The target was a DUF4192 family protein from Micromonospora globbae, possibly a single domain of it: MTHNQPARLPVTSISDLLAAVPYLLGFHPADSLVTIGITGHRITVAARTDLPAPATIPDWAPRAARQHLALLRNVDATTAILIGYGPATTVTPVIDAITPPLHAAGITIVDTLHVTDGRYHSATR

The starting binder was a nanobody (VHH) of 114 residues: QVQLVESGGGLVQAGGSLRLSCAASGSISSFDNAGWYRQAPGKQRELVAAIVSYELILYADSVKGRFTLSRDNAKNTVYLQMNSLKPEDTAVYYCNVRSGADYWGQGTQVTVSS

Here is the predicted structure of the unmutated complex.
């Protein structure tokens, strides 16, 4: 189902990055958390998961972090960008919960992007 | 322990230029993940420009083509050259270095008047 293939695109802006995601995935993400791995001059979609229900976030976050970390390691990435697709009220708590365990595992998260209704904003953690 | 000191902010008219500098003190392993972020009043802090790998730089769309991020590894310093400044660039600009731990400067104010 996923198309998590490495890409060698010259990403120089946030819009260029976001335009590459559906191409790399093979579909347009919705209600999802996407983790972009960065290795050298290449990017890849290392992981995509559905946004969890809010009540499940405490149990979900450590499991999701382990999965995303393993996928980042499969592509040799220690630098990442997180992209939440959905309303800020659903995206923000998910990103806040997954960020600390990824950081503790040595992942550098350069930016966190919230994508809603075809627009994005950067919300650096 | 690393401390970051930003400098180069100030008041400038629209169309003008500023160069921000961020000097790191103490021992750091590299500037491979360093950049500039900004926060305007009432808004969240956002990425302006960051080194995301040793030669790949990511820019916010609003600044691409006007701002240039560079580094001087011998001086442990990153720079942000800001050209063609606009009033919407008004913000506190923060330097960030992610090298083992997450280090932030105290911020430098940039104000662009119309």
């Amino acid at each position: 189902m996923t198309h998590n293939q490495p890409a060698r695109l010259p990403v120089t802006s946030i819009s260029d990055l976001l335009a590459a995601v559906p191409y790399l995935l093979g579909f347009h993400p919705a209600d999802s958390l996407v983790t972009i791995g960065i290795t050298g001059h290449r990017i890849t979609v290392a992981a995509r998961t559905d946004l969890p229900a809010p009540a499940t976030i405490p149990d979900w976050a450590p499991r999701a972090a382990r999965q995303h970390l393993a996928l980042l390691r499969n592509v040799d990435a220690t630098t990442a960008i997180l992209i939440g697709y959905g309303p800020a009220t659903t995206v923000t708590p998910v990103i806040d919960a997954i960020t600390p365990p990824l950081h503790a595992a040595g992942i550098t998260i350069v930016d966190t992007l919230h994508v809603t209704d075809g627009r994005y904003h950067s919300a650096t953690r | 322990q690393v401390q970051l000191v930003e400098s180069g902010g100030g008041l400038v008219q629209a169309g003008g230029s500023l160069r921000l500098s961020c000097a790191a003190s103490g021992s750091i392993s590299s500037f491979d993940n360093a950049g500039w972020y900004r926060q305007a009043p009432g808004k969240q802090r956002e990425l302006v420009a960051a080194i995301v790998s040793y030669e790949l730089i990511l820019y916010a769309d609003s600044v691409k083509g006007r701002f240039t991020l560079s580094r001087d590894n011998a001086k442990n310093t990153v720079y942000l050259q800001m050209n063609s400044l606009k009033p919407e660039d008004t913000a506190v600009y923060y330097c960030n270095v992610r090298s083992g731990a997450d280090y932030w400067g105290q911020g430098t104010q940039v104000t662009v008047s119309s």

The site combined the target's N-terminal stretch from L9 to D16, a strand and loop from I38 to H41, the nearby T79 and T108 to D111, and the tail from Y120 to R125. Residues are numbered sequentially along each chain, not by an antibody scheme. Every structure and outcome described here was computed, and none was measured in a laboratory.

The starting nanobody approached side-on. In its CDR2, V52 lay against target I38 and V110, S53 hydrogen-bonded to the backbone of target G40, and Y59 paired its backbone with target T12 and I14. Binder framework residues 44 to 47 ran along the target's tail, D61 and K64 met target S15 and D16, and R98 in CDR3 reached target T108 and I109. This design served as the first lead.

In the Y54→S + L56→G + R98→Y variant, the binder's predicted hold on the target was much weaker. Binder Y54 had rested on target G40, a contact serine did not maintain, and glycine removed a leucine side chain that had brushed target V11, I38 and H41. Tyrosine at 98 still met target T108 but lost the hydrogen bond to the I109 backbone. Either the stripped-down CDR2 or the missing bond could have contributed.

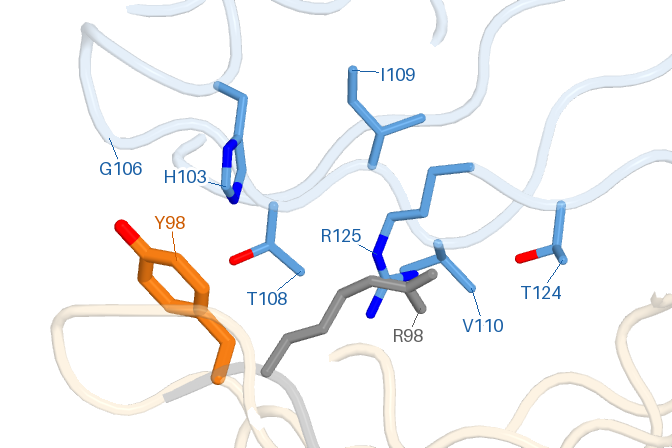
Binder R98→Y near target T108, I109 and V110, with the old side chain in gray, the new one in orange and target residues in blue. Dashes in these pictures mark polar contacts in a single prediction; some don't hold up in repeat predictions, and the text doesn't count them.

S53→L + Y54→P + R98→Q, placed in the current lead, seemed highly unfavorable to predicted binding. The variant could not be placed reliably on the target, so its contacts were unknown. Leucine lacks the hydroxyl with which binder S53 could bond to target G40, proline restricts the loop's backbone, and glutamine has less reach than arginine, but none of these possible causes was isolated.

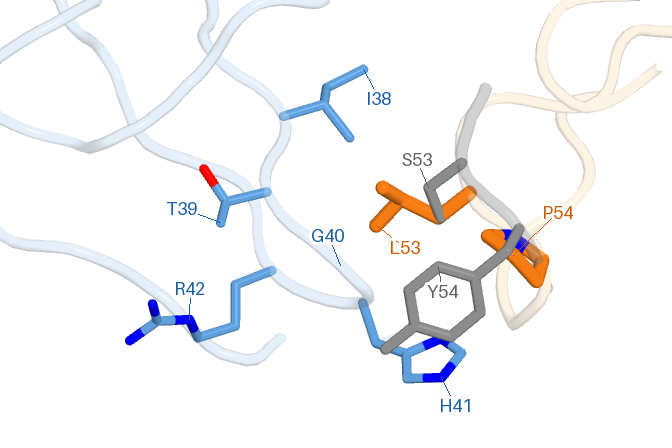
Binder S53→L + Y54→P near target I38 to R42, with the variant overlaid on the earlier design's pose.

With S53→H + Y54→F + L56→R swapped in, the nanobody ended up a far weaker binder in the prediction. Again no dependable arrangement emerged. Histidine may have been too bulky for the serine's place beside target G40, and arginine brought a charge toward the nonpolar target residues V11 and I38.

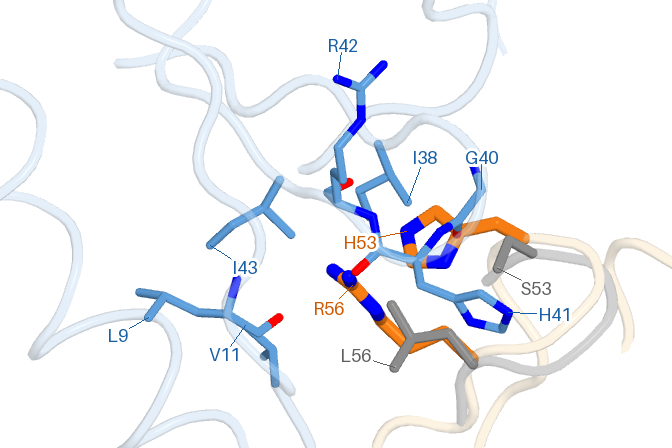
Binder L56→R + S53→H near target V11, I38, G40 and H41, superimposed on the earlier design's pose.

D32→N + I57→V, spanning CDR1 and CDR2, strengthened predicted binding. Binder I57 had only grazed target V11 and T12, whereas valine sat against target L9 and formed backbone hydrogen bonds with P10 and T12. This extended the strand-like pairing already made by binder Y59, and binder I51 and S53 gained contacts with target L9 and I38, respectively. Residue 32 had no stable contact before or after, although removing its charge might have acted indirectly. Both changes were carried forward into the new lead.

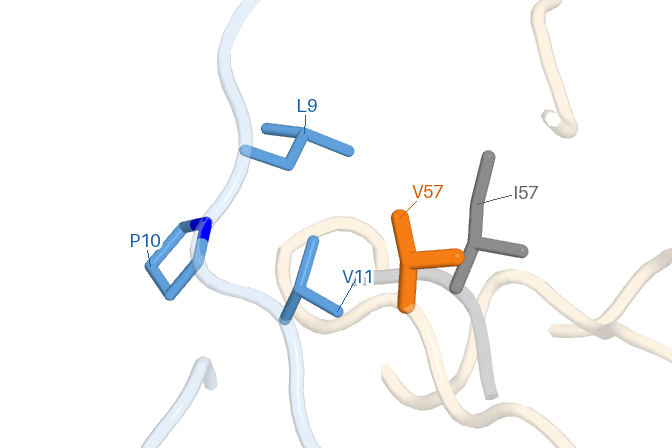
Binder I57→V beside target L9, P10 and V11.

With V57→N + R98→N engineered into the binder, the target was predicted to find it a looser partner. Asparagine at 57 lost both the contact with target L9 and the backbone pairing. It is polar and favors extended strands less than valine does, which may explain this. A new hydrogen bond from binder N98 to target T108 apparently did not compensate.

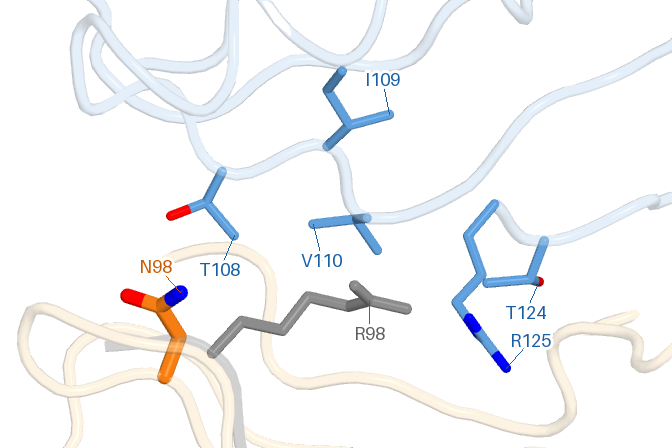
Binder R98→N near target T108, I109 and V110.

As modelled, L56→V + G100→E appeared to compromise binding severely. In the current lead, binder L56 spanned target P10, T12, H41 and I43, while the shorter valine retained only H41. Residue 100 in CDR3 made no lasting contact in either form. Lost reach at 56 was the more visible explanation, though replacing a flexible glycine could also have altered CDR3.

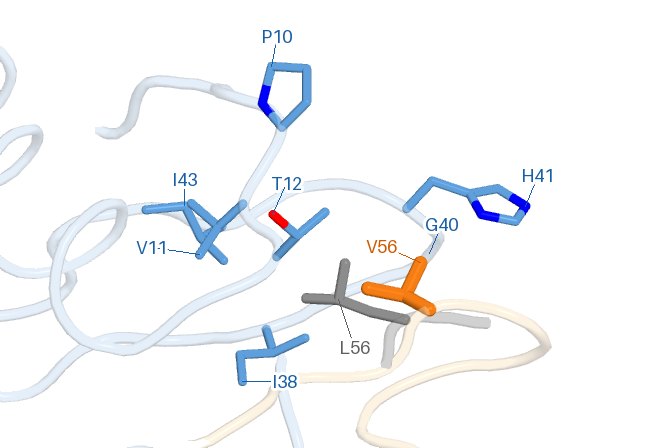
Binder L56→V among target P10, T12, H41 and I43.

In the V57→I + R98→K + D102→G variant, the computed hold on the target was far weaker. Isoleucine at 57 made only glancing contact, without the backbone pairing to target P10 and T12. Binder K98 lay along target T108 to V110, broadening the arginine's contact, and residue 102 stayed clear of the interface. The lost pairing may have mattered, but it could not be blamed on isoleucine alone.

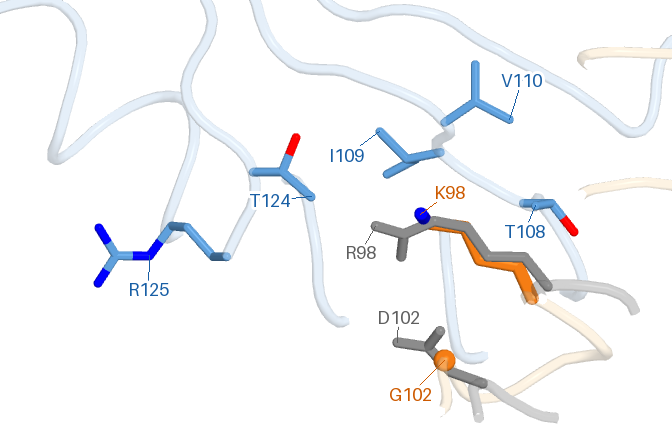
Binder R98→K + D102→G, with target T108 to V110, T124 and R125.

Introducing E55→M + L56→I + Y59→W into the current lead seemed strongly unfavorable to modelled binding. The complex was too uncertain for its contacts to be read. Binder E55 had touched target G40, L56 had bridged the target's N-terminal stretch and H41 loop, and Y59 had lain against target V11. Different branching at 56 or a larger ring at 59 might have disturbed the pairing between the chains.

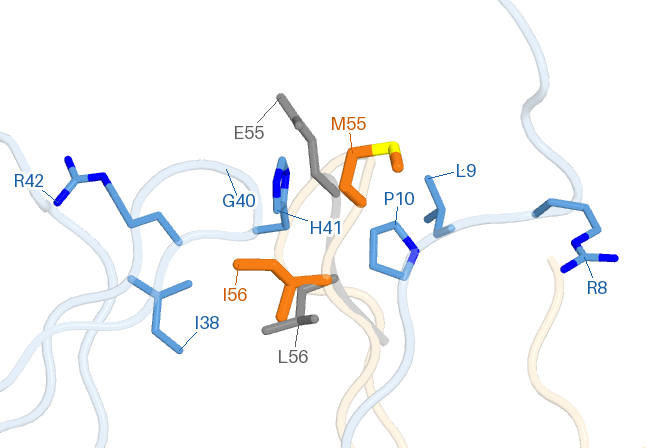
Binder L56→I + E55→M near target L9, P10, G40 and H41, with the variant laid over the earlier design's pose.

Swapping in S53→R + Y54→H + L58→Q gave a much weaker predicted binder, with no well-defined position on the target. Binder S53 had been tucked among target I38, G40 and T79, probably a poor fit for arginine. Glutamine also replaced a leucine that covered target T12 to I14. Binder Y54 had only skimmed target L9, making it a less obvious cause.

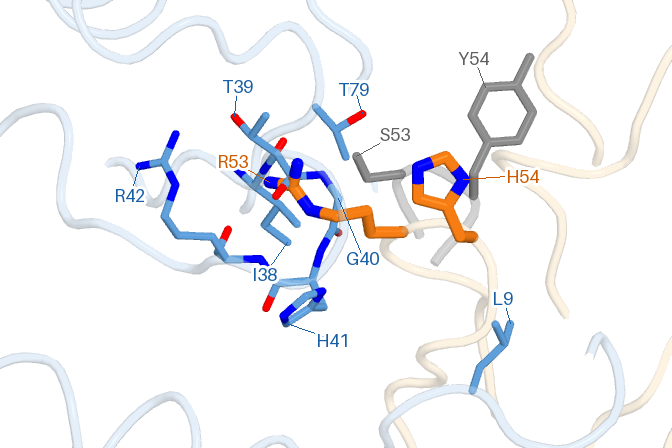
Binder S53→R + Y54→H near target L9, I38, G40 and T79, overlaid on the earlier design's pose.

E55→H + L58→S, both in CDR2, greatly weakened predicted binding. No trustworthy complex was obtained. Serine could offer little of the nonpolar surface that binder L58 had presented to target I14, although the loss of glutamate beside target G40 was also a possible cause.

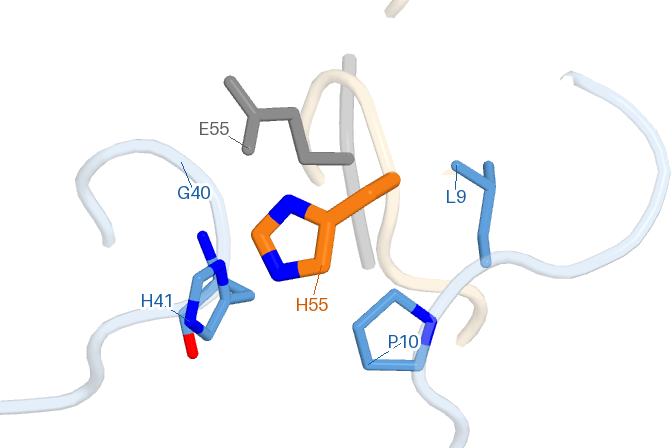
Binder E55→H near target L9, P10, G40 and H41, superimposed on the earlier design's pose.

Once S53→T + V57→I + S99→G was built in, the target was expected to find the binder a tighter partner. Threonine at 53 preserved the serine's contacts and its hydrogen bond to target G40, with an added methyl group that may have filled the space better. This time binder I57 kept the backbone pairing and touched target V11 as well as L9, so the pairing did not require valine and evidently depended on the surrounding sequence. Binder G99 just reached target T108. All three changes passed into the current lead.

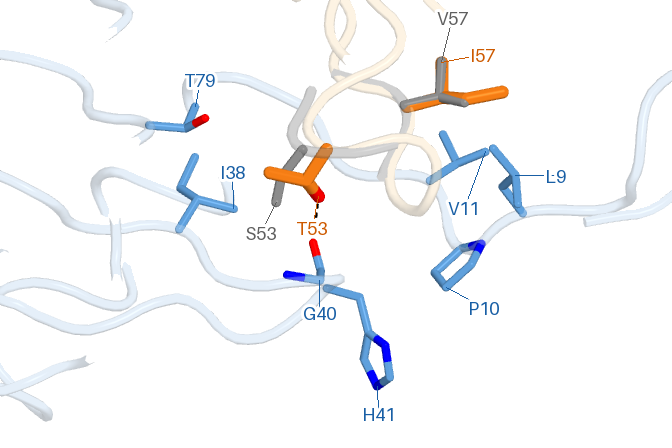
Binder S53→T + V57→I with target L9, V11, I38, G40 and T79.

In the prediction, N33→V + V52→I + T53→N appeared to boost binding. Binder N33 had made only light contact, whereas valine settled against target T108 and V110. The longer isoleucine at 52 added target T79 to its contacts with I38 and V110. Asparagine at 53 kept the hydrogen bond to the target's G40 backbone and added bonds to the I38 backbone and to T79. Together the changes seemed to cover a nonpolar patch while satisfying its polar rim, and this variant became the current lead.

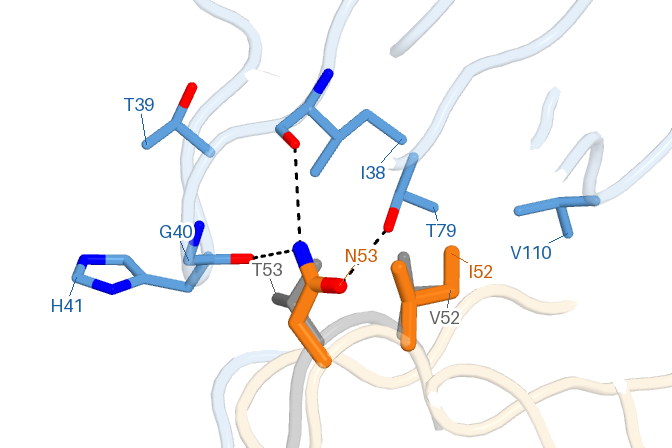
Binder T53→N + V52→I beside target I38, G40, T79 and V110.

In the V33→W + L58→Y variant, the binder's modelled grip was much weaker. Tyrosine at 58 kept the leucine's contacts, reached target I81 and hydrogen-bonded to D111, while tryptophan at 33 shifted from target T108 toward D111. Meanwhile, binder Y37 and R45 lost their hydrogen bonds to the backbone of target V110 and T124. The large rings may have gained local contacts by displacing the framework.

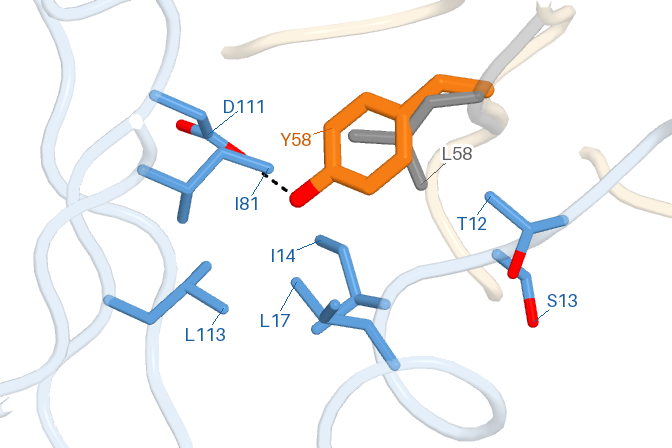
Binder L58→Y among target T12, I14, I81 and D111.

V33→A + R98→K seemed largely inconsequential for predicted binding. Alanine at 33 pulled back from target T108 and V110, and lysine at 98 leaned on those same residues, giving up the arginine's hydrogen bonds to the backbone of target I109 and R125. Losses and gains may have balanced, and the current lead was retained.

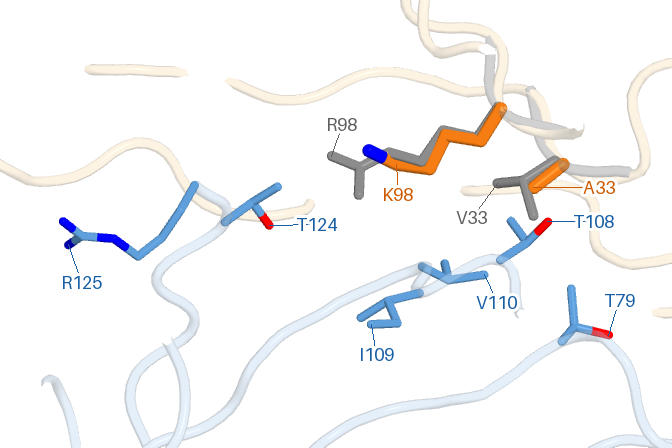
Binder R98→K + V33→A near target T108, I109, V110 and R125.

With R98→K + A101→R swapped in, the nanobody was predicted to bind about as well as the current lead. Binder K98 again traded hydrogen bonds for contact with target T108 and V110, and residue 101 remained unengaged. Lysine therefore looked tolerable at 98 in this background, but neither change was kept.

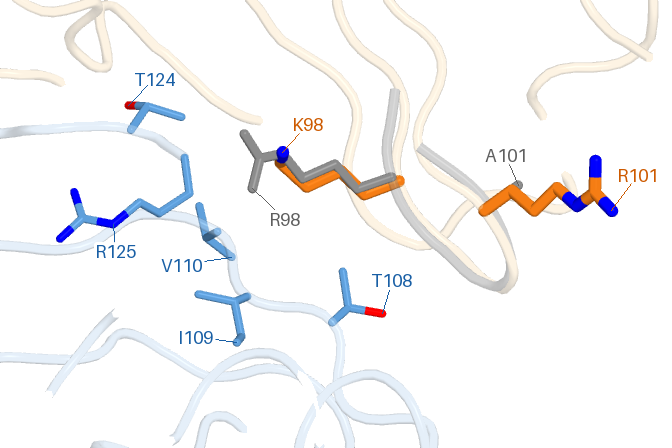
Binder R98→K + A101→R, with target T108 to V110, T124 and R125.

I52→F + N53→D + G99→R, in CDR2 and CDR3, sharply weakened computed binding. Phenylalanine at 52 touched the same target residues as isoleucine, and residue 99 stayed at the margin. Aspartate at 53, however, lost the hydrogen bonds to target I38, G40 and T79. It resembles asparagine in shape but is charged and cannot donate to backbone carbonyls, making it a plausible, though unisolated, cause.

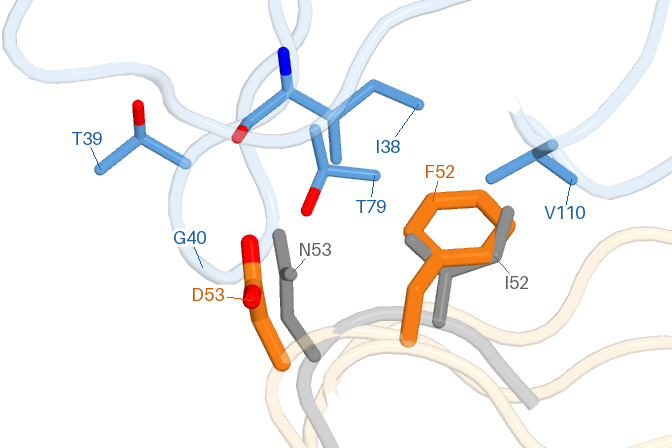
Binder I52→F + N53→D near target I38, G40, T79 and V110.

With E55→R + L56→V + I57→L in the binder, the target was predicted to find it a looser partner. Arginine at 55 added a hydrogen bond to target H41, and leucine at 57 preserved the backbone pairing. Valine at 56 once more kept only target H41, losing P10 and T12, which again suggested that leucine's reach was useful.

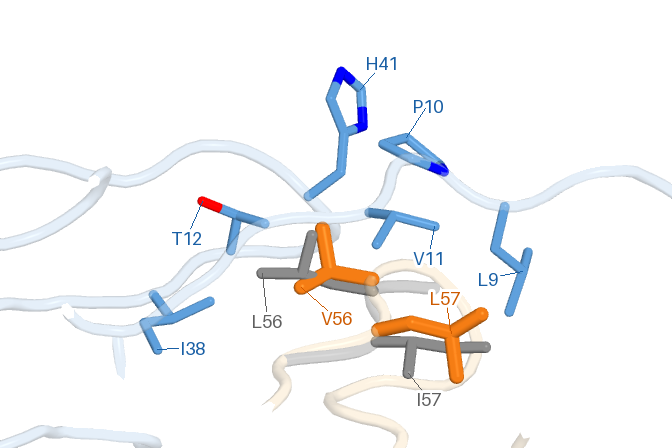
Binder I57→L + L56→V near target L9, P10, T12 and H41.

The best design overall was the lead produced by N33→V + V52→I + T53→N. It had a confidently modelled interface and was predicted to bind far better than the starting nanobody, from which it differed by D32→N + N33→V + V52→I + S53→N + S99→G, position 57 having returned to isoleucine.

Its sequence was: QVQLVESGGGLVQAGGSLRLSCAASGSISSFNVAGWYRQAPGKQRELVAAIINYELILYADSVKGRFTLSRDNAKNTVYLQMNSLKPEDTAVYYCNVRGGADYWGQGTQVTVSS

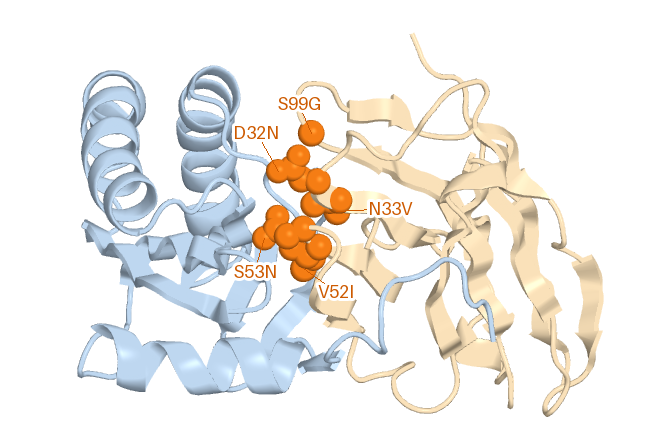
The whole final complex, with the target in pale blue, the binder in pale orange and side chains that differ from the start as orange spheres.

For this target, the predictions favored a CDR2 whose backbone paired with target P10, T12 and I14 through binder positions 57 and 59, with valine or isoleucine at 57 and tyrosine at 59. They favored leucines at binder 56 and 58, modest aliphatic side chains at 33 and 52 over target V110, and a small, neutral hydrogen-bond donor at 53, with asparagine making the fullest use of target I38, G40 and T79. Binder 98 accepted arginine or lysine in the final background. The framework supplied the remaining support, with binder Y37 at target V110, R45 and L47 along the target's tail, and D61 and K64 at target S15 and D16.

The predictions disfavored variants with bulky or charged residues at binder 53, replacements for either leucine, asparagine at 57, or large rings added at 33 and 58. Because changes always came in groups, these preferences remained inferences, but extra side-chain contacts generally did not pay when backbone hydrogen bonds between the chains were lost.